A binder for this site on Golgi-specific brefeldin A-resistance guanine nucleotide exchange factor 1 faced a mixed surface. Leucines and valines on the target's helices lay among charged and polar side chains, and covering the greasy groups risked depriving the polar ones of water.

Target sequence: MVDKNIYIVQGEIGTVVGSIKRNSRWNTHTPLDEEQDPLLNSFGNLKEILNSIKELSDIEPNIFLRPFLEVVRSEDTTGPITGLALTSVNKFLSYGLIDVTASATLHKEPEL

Starting minibinder, 73 residues: SEEEEEIERILNLDPEGNEFIQLIKAVFRRLRRIIREIRRSPGADSPENRRFIRLRRSVMRKLRKIIIALRNQ

Co-folded model of the target and the binder:
């Protein structure tokens, strides 16, 4: 049985990616496809990672947070897309998918 | 001198912490700019903008706690 939390992140990817693709920016005369768009590429990489794990806790929280934060940071995204990505981040934080007290997966022992 | 190598090794062992903290800081700067633009606009008091401002405040508060926890490791 796949971890429910993985489905939550996958759903948010779909929402944000769908909004980016419907944005008029993709209707410009850009010769590059989705693989060359840094934002879409970042979500594509996350999708592959999520397909390779059994539980969301198998990866560091920054791994699934980063693509959404990059959408919020980007000056090229519209206000509605920024809002969607920020909402996704808030959901992850509110659902307890990111636990700073359990940041051992983000933290390697520097001393051996 | 060899101490400098040990310090560099320690910093390299937590590269995502530094890079991730920098990303969060960049997000803070971007959100601040957006809010300033909203406050200057004719529709600053719209329900949509008020919701966005509350959402932003909630997320920044939580992300700030993450930065503090990561820096204190």
């Amino acid at each position: 049985m796949v971890d429910k939390n993985i489905y939550i992140v996958q759903g948010e990817i779909g929402t944000v990616v769908g909004s980016i693709k419907r944005n008029s920016r993709w209707n410009t005369h850009t010769p590059l496809d989705e693989e060359q768009d840094p934002l879409l590429n970042s979500f594509g990489n996350l999708k592959e990672i999520l397909n390779s794990i059994k539980e969301l806790s198998d990866i560091e929280p920054n791994i699934f947070l980063r693509p959404f934060l990059e959408v919020v940071r980007s000056e090229d995204t519209t206000g509605p897309i920024t809002g969607l990505a920020l909402t996704s981040v808030n959901k992850f934080l509110s659902y307890g998918l990111i636990d700073v007290t359990a940041s051992a997966t983000l933290h390697k022992e520097p001393e051996l | 001198s060899e101490e400098e190598e040990e310090i560099e090794r320690i910093l390299n062992l937590d590269p995502e912490g530094n890079e991730f903290i920098q990303l969060i800081k960049a997000v803070f700067r971007r959100l601040r700019r957006i809010i300033r633009e909203i406050r200057r606009s004719p529709g600053a008091d719209s329900p949509e903008n008020r919701r966005f401002i509350r959402l932003r405040r909630s997320v920044m508060r939580k992300l700030r706690k993450i930065i503090i926890a990561l820096r204190n490791q």

No binder here was made or tested; all structures and binding effects were predicted. At the start, the binder's second helix lay along the target from Asn62 to Glu75, and its third covered the target from Thr82 to Val100. Each mutant was built on the best design so far and compared with it.

## Mutant 1

Phe20Leu/Leu31Phe was likely a large setback for predicted binding. On the binder's second helix, Phe20 had reached target Asn62, Leu65 and Leu69, whereas leucine reached only Asn62. Phenylalanine at 31 kept that position's contacts with target Val72 and Leu86. Uncovering the target's leucines was the more visible cost, although the changes were not tried separately. The starting design was kept.

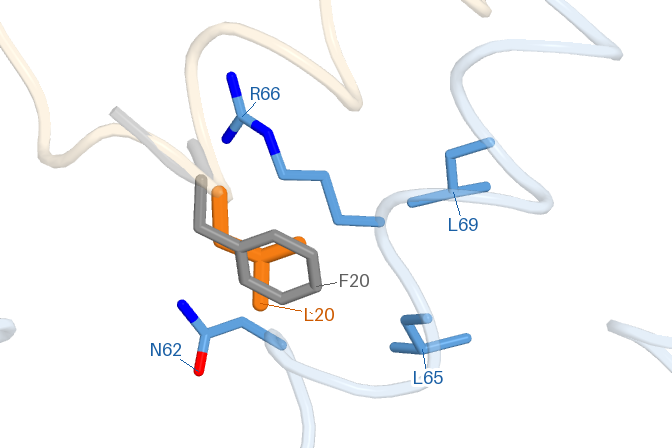
Phe20Leu near target Asn62, Leu65, Arg66 and Leu69, with the old side chain gray, the new one orange and target residues blue. The close-ups each come from a single predicted structure, whose polar contacts are dashed; the description keeps to bonds found in a majority of the models.

## Mutant 2

I'd call Leu63Ile/Ile66Gly a predicted loser for binding the target. In the third helix, the new Ile63 met target Leu93, and binder Leu70 found target Thr101. However, binder positions 66 and 69 both let go of target Val100. Glycine has no side chain to bury and tends to destabilize helices, which may have outweighed those gains.

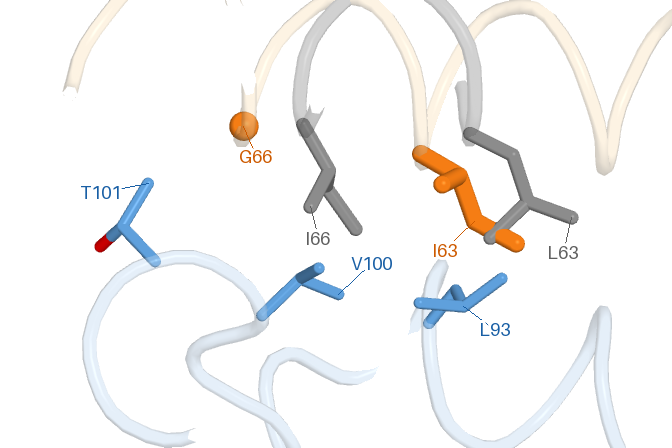
Leu63Ile/Ile66Gly with target Leu93, Val100 and Thr101, the old binder laid onto the new pose.

## Mutant 3

Carrying Glu19Tyr/Arg33Ile, the modelled complex appeared far less stable than with the best design so far. Both changes removed salt bridges from the second helix: Glu19 had paired with target Arg66, and Arg33 with target Glu75. Tyrosine still leaned on Arg66 and hydrogen-bonded to target Glu70, while isoleucine found no lasting partner. The new hydrogen bond apparently could not replace the charge pairs.

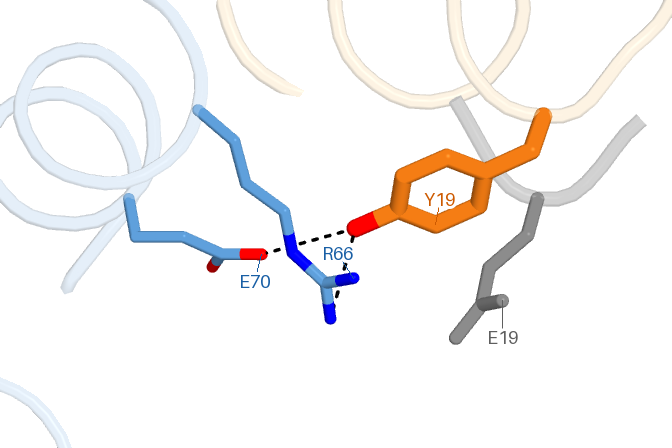
Glu19Tyr with target Arg66 and Glu70.

## Mutant 4

The binder was altered by Arg30Glu/Ile34Thr, and its predicted grip on the target loosened. On the second helix, Arg30 had lain against target Arg73 and Glu75 and hydrogen-bonded to the backbone of Ser74. Glutamate, which cannot donate that bond, only grazed the surface, and binder Arg33 also lost its salt bridge. Thr34 gained a hydrogen bond to target Thr77, but placing an acid near Glu75 plausibly cost more.

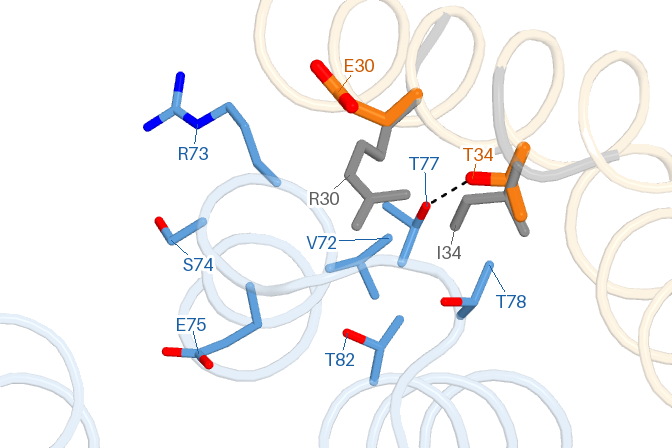
Arg30Glu/Ile34Thr with target Arg73, Ser74, Glu75, Thr77 and their neighbors.

## Mutant 5

Leu55Tyr/Gln73Asn was likely a setback, by prediction. On the third helix, Leu55 had touched target Leu86, Thr87 and Asn90. Tyrosine left Thr87 and hydrogen-bonded to Asn90, while binder Ser58 lost its own bond to that residue and binder Phe52 lost target Gly83 and Leu86. The bulky ring seemed to disturb its neighbors. Binder position 73, at the chain's end, had no steady contact in either form.

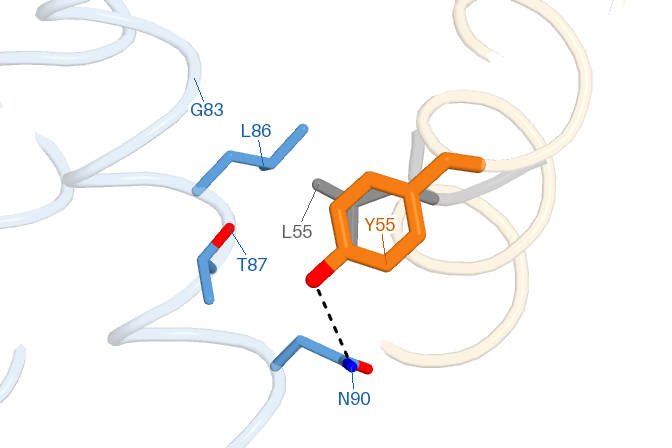
Leu55Tyr with target Gly83, Leu86, Thr87 and Asn90.

## Mutant 6

I'd call Asp14Glu/Ile24Asp a heavy loser for predicted binding. The mutant could not be placed reliably on the target, so its contacts were unknown. Binder Asp14 had sat in a loop without a target partner, and Ile24, on the second helix, had only brushed target Leu69. Putting a charge in place of that hydrophobic side chain may have upset the binder's own fold.

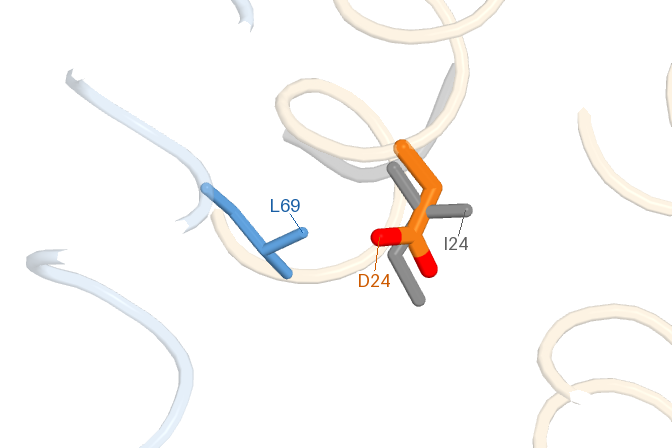
Ile24Asp with target Leu69.

## Mutant 7

With Ile53Leu/Lys62Gln, the computed complex appeared more stable than with the best design so far. Both positions lay on the third helix, and 53 had no lasting target contact before or after. Gln62 stayed against target Leu93 but gave up lysine's hydrogen bonds to target Asn90 and Ser94, and binder Phe52 lost target Gly83. These contacts did not explain the gain; perhaps a neutral amide was cheaper to shield from water than a charge. Both changes were carried forward.

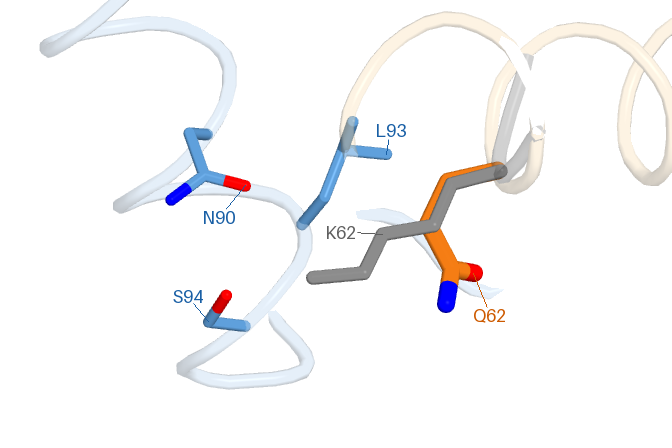
Lys62Gln with target Asn90, Leu93 and Ser94.

## Mutant 8

The binder received Leu31Glu/Leu63Phe, and its modelled grip was greatly loosened. Leu31 had nestled against target Val72 and Leu86, which glutamate hardly reached. Binder Arg30 also lost its bond to the target backbone, and binder Phe52 came off Leu86. Although Phe63 spread across target Leu69, Val89 and Leu93, the added coverage probably could not pay for a charge in a hydrophobic patch.

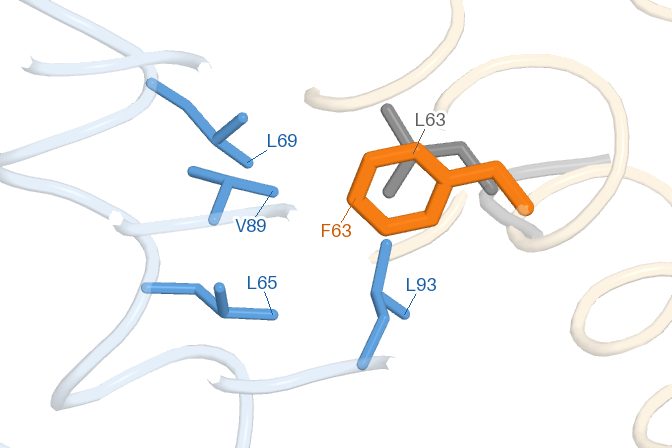
Leu63Phe with target Leu65, Leu69, Val89 and Leu93.

## Mutant 9

Arg30Tyr/Arg33Lys was likely a major setback for computed binding. Tyr30 kept the hydrogen bond to the backbone of target Ser74, and Lys33 kept the salt bridge to target Glu75. Tyrosine also reached target Val72, but binder Val27 lost that residue and binder Ala26 lost target Arg73. The ring may have crowded the second helix, though the contacts poorly explained so large a drop.

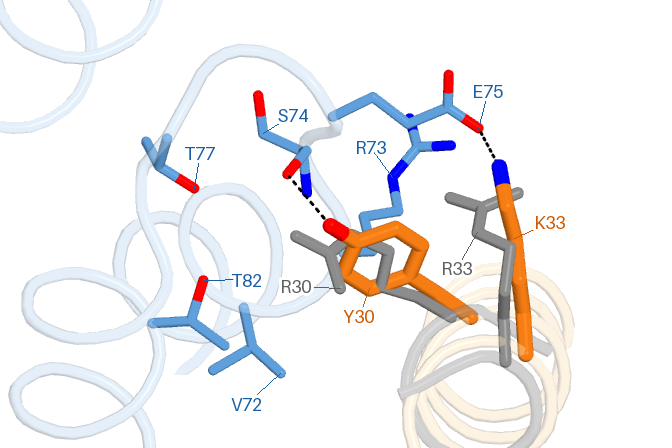
Arg30Tyr/Arg33Lys with target Val72, Arg73, Ser74, Glu75 and nearby threonines.

## Mutant 10

On the predictions, I'd call Ala26Val/Ile34Val a loser by a wide margin. Val26 touched target Arg73 as alanine had, while Val34 lost isoleucine's faint contact with target Thr82. One turn from position 26, binder Leu23 came away from target Glu70 and Arg73. A branched side chain at 26 might have propped this part of the second helix off the surface.

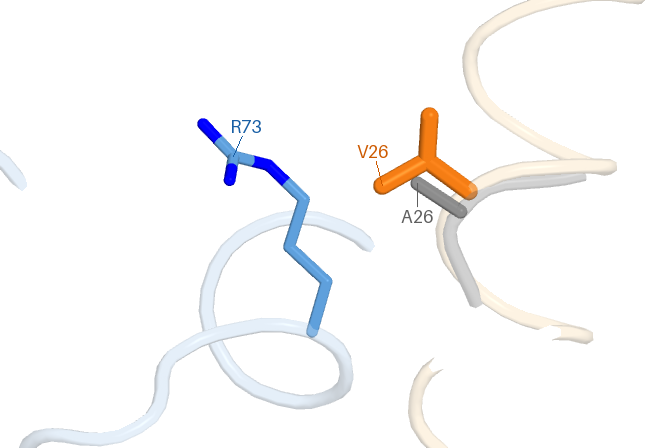
Ala26Val with target Arg73.

## Mutant 11

Carrying Glu19Pro/Arg51Ala, the predicted complex appeared much less stable than with the best design so far. Proline erased the salt bridge to target Arg66 and scarcely met that residue. It also restricts the backbone, which could have distorted the second helix. Position 51, on the third helix, had no steady target contact either way, making position 19 the likelier cause.

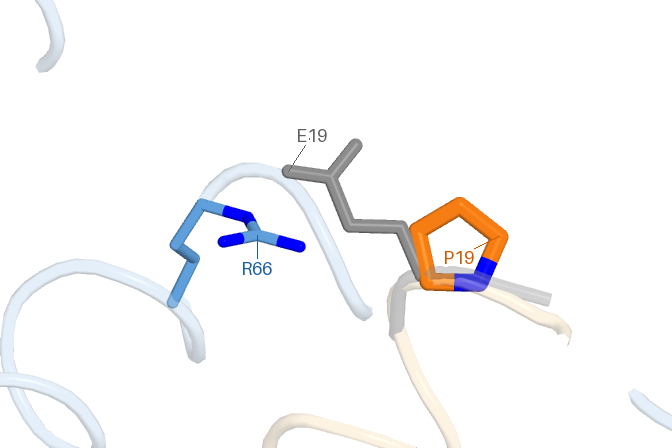
Glu19Pro with target Arg66.

## Mutant 12

The binder was altered by Arg30Gln/Phe52Tyr, and its expected grip weakened sharply. No trustworthy bound arrangement emerged. Previously, Arg30 had engaged target Arg73, Ser74 and Glu75, and Phe52 had rested on target Leu86. Removing a positive charge beside an acid and adding a hydroxyl beside a leucine were both possible liabilities.

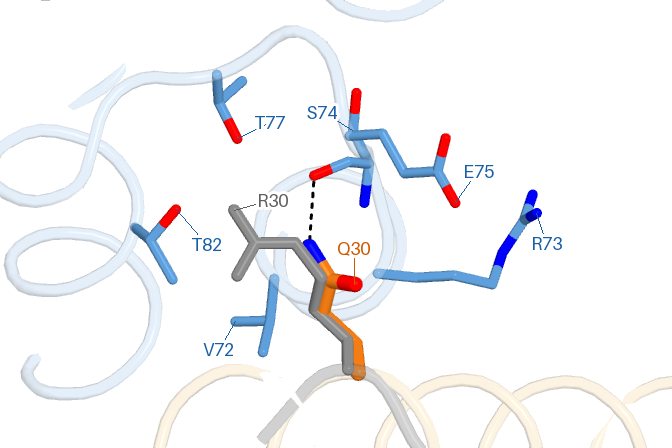
Arg30Gln with target Val72, Arg73, Ser74, Glu75 and nearby threonines.

## Mutant 13

Phe20Trp/Arg30Glu was likely a severe setback for predicted binding. Again, the binder's placement was too uncertain to read. Tryptophan may have been too large for phenylalanine's place beside target Leu65 and Leu69, while glutamate reversed the charge near target Glu75. Arg30Glu had accompanied a milder loss in mutant 4, but different companion changes prevented a clean comparison.

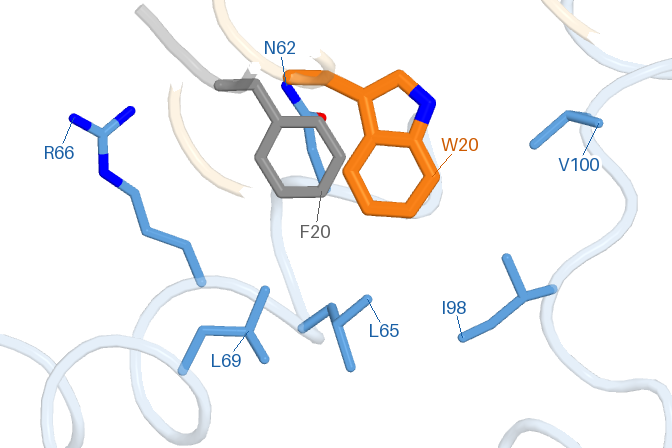
Phe20Trp with target Asn62, Leu65, Arg66, Leu69, Ile98 and Val100.

## Mutant 14

I'd call Leu55Val/Arg71Leu a predicted winner for binding the target. Val55 kept target Leu86 and Asn90 but no longer reached Thr87. Position 71, late in the third helix, had no lasting target contact as either residue. No new contact explained the improvement. A compact side chain may have fitted better at 55, consistent with the tyrosine result, or Leu71 may have helped indirectly. Both changes were carried forward.

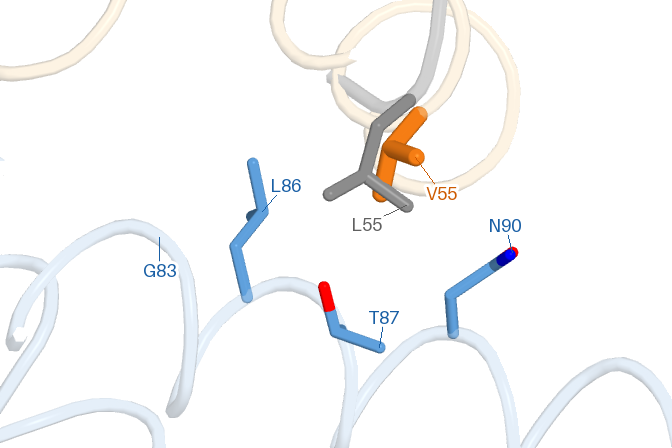
Leu55Val with target Gly83, Leu86, Thr87 and Asn90.

## Mutant 15

With Val27Ala/Phe52Tyr, the modelled complex appeared far less stable than with the best design so far. From the middle of the second helix, Val27 had spanned target Leu69, Val72 and Arg73; alanine retained only Val72. Tyr52 touched target Gly83 and Leu86, and binder Arg30 added hydrogen bonds to target Thr82 and the Val72 backbone. Thinner hydrophobic packing plausibly outweighed these additions, though tyrosine could have shared the blame.

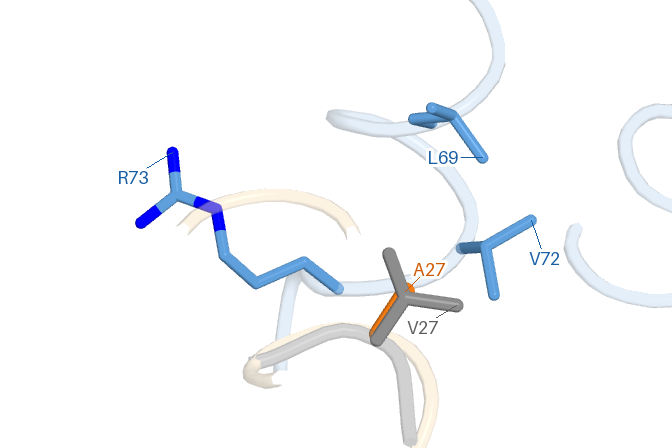
Val27Ala with target Leu69, Val72 and Arg73.

## Mutant 16

The binder took on Arg33Lys/Arg56Val, and its predicted hold loosened. Lys33 preserved the salt bridge to target Glu75, and Val56, on the third helix, settled against target Leu86, which arginine had only skimmed. The contacts therefore gave no reason for the loss. Both mutants containing Lys33 fell behind, hinting that arginine's broader charged group suited Glu75 better.

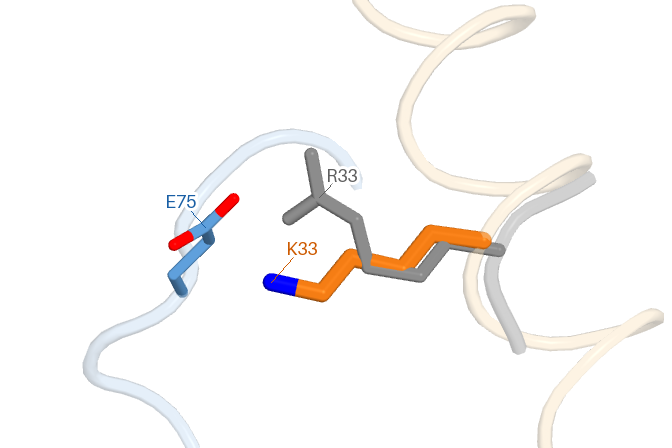
Arg33Lys with target Glu75.

## Mutant 17

Ser58Leu/Val59Ser was likely a large setback in the model. The changes swapped polar and hydrophobic character at adjacent third-helix positions. Leu58 lost serine's hydrogen bond to target Asn90, while Ser59 formed one and stayed against target Leu86. Binder Phe52, Val55 and Leu63 lost their respective contacts with target Leu86, Asn90 and Leu93. New hydrogen bonds from binder Arg56 apparently did not make up for that looser fit.

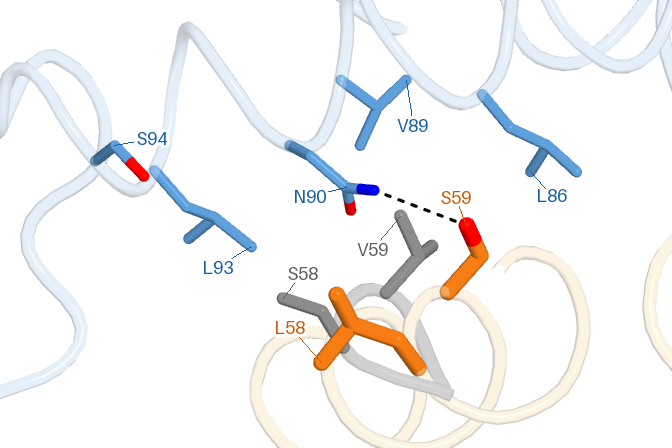
Ser58Leu/Val59Ser with target Leu86, Val89, Asn90, Leu93 and Ser94.

## The resulting design

The best design overall was mutant 14, which carried Ile53Leu/Leu55Val/Lys62Gln/Arg71Leu. It was predicted to bind better than the start, with a confidently modelled interface.

Final sequence: SEEEEEIERILNLDPEGNEFIQLIKAVFRRLRRIIREIRRSPGADSPENRRFLRVRRSVMRQLRKIIIALLNQ

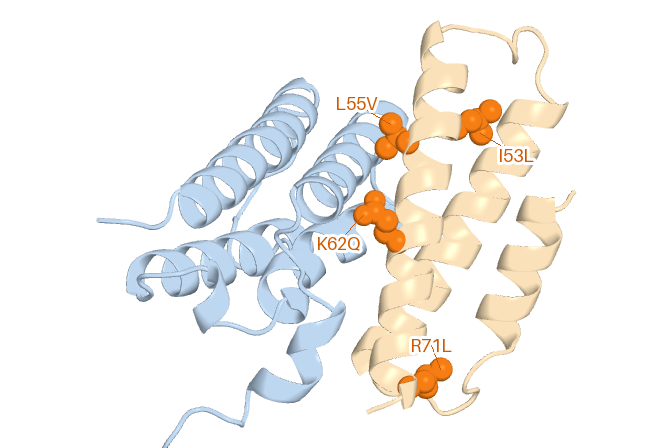
The final complex, with the target pale blue, the binder pale orange and side chains that differ from the start as orange spheres.

Because changes always came in pairs, preferences at single positions remained inferences. On the binder's second helix, the predictions favored a hydrophobic stripe of Phe20, Leu23, Val27 and Leu31 over target Leu65, Leu69, Val72 and Leu86, with a small Ala26 alongside. They also favored polar anchors around it: binder Glu19 opposite target Arg66, Arg30 at the backbone of target Ser74, and Arg33 opposite target Glu75.

On the third helix, they favored Phe52 and compact valines at 55 and 59 around target Leu86, and Ser58 hydrogen-bonded to target Asn90. Neutral Gln62 and Leu63 covered target Leu93, and Ile66 met target Ile98 and Val100.

The predictions disfavored mutants that put acids at binder positions 24, 30 or 31, removed the flanking salt bridges, resized Phe20, added bulk at 26 or 55, or stripped hydrophobic side chains from 27, 59 or 66. An extra hydrogen bond elsewhere did not rescue such designs.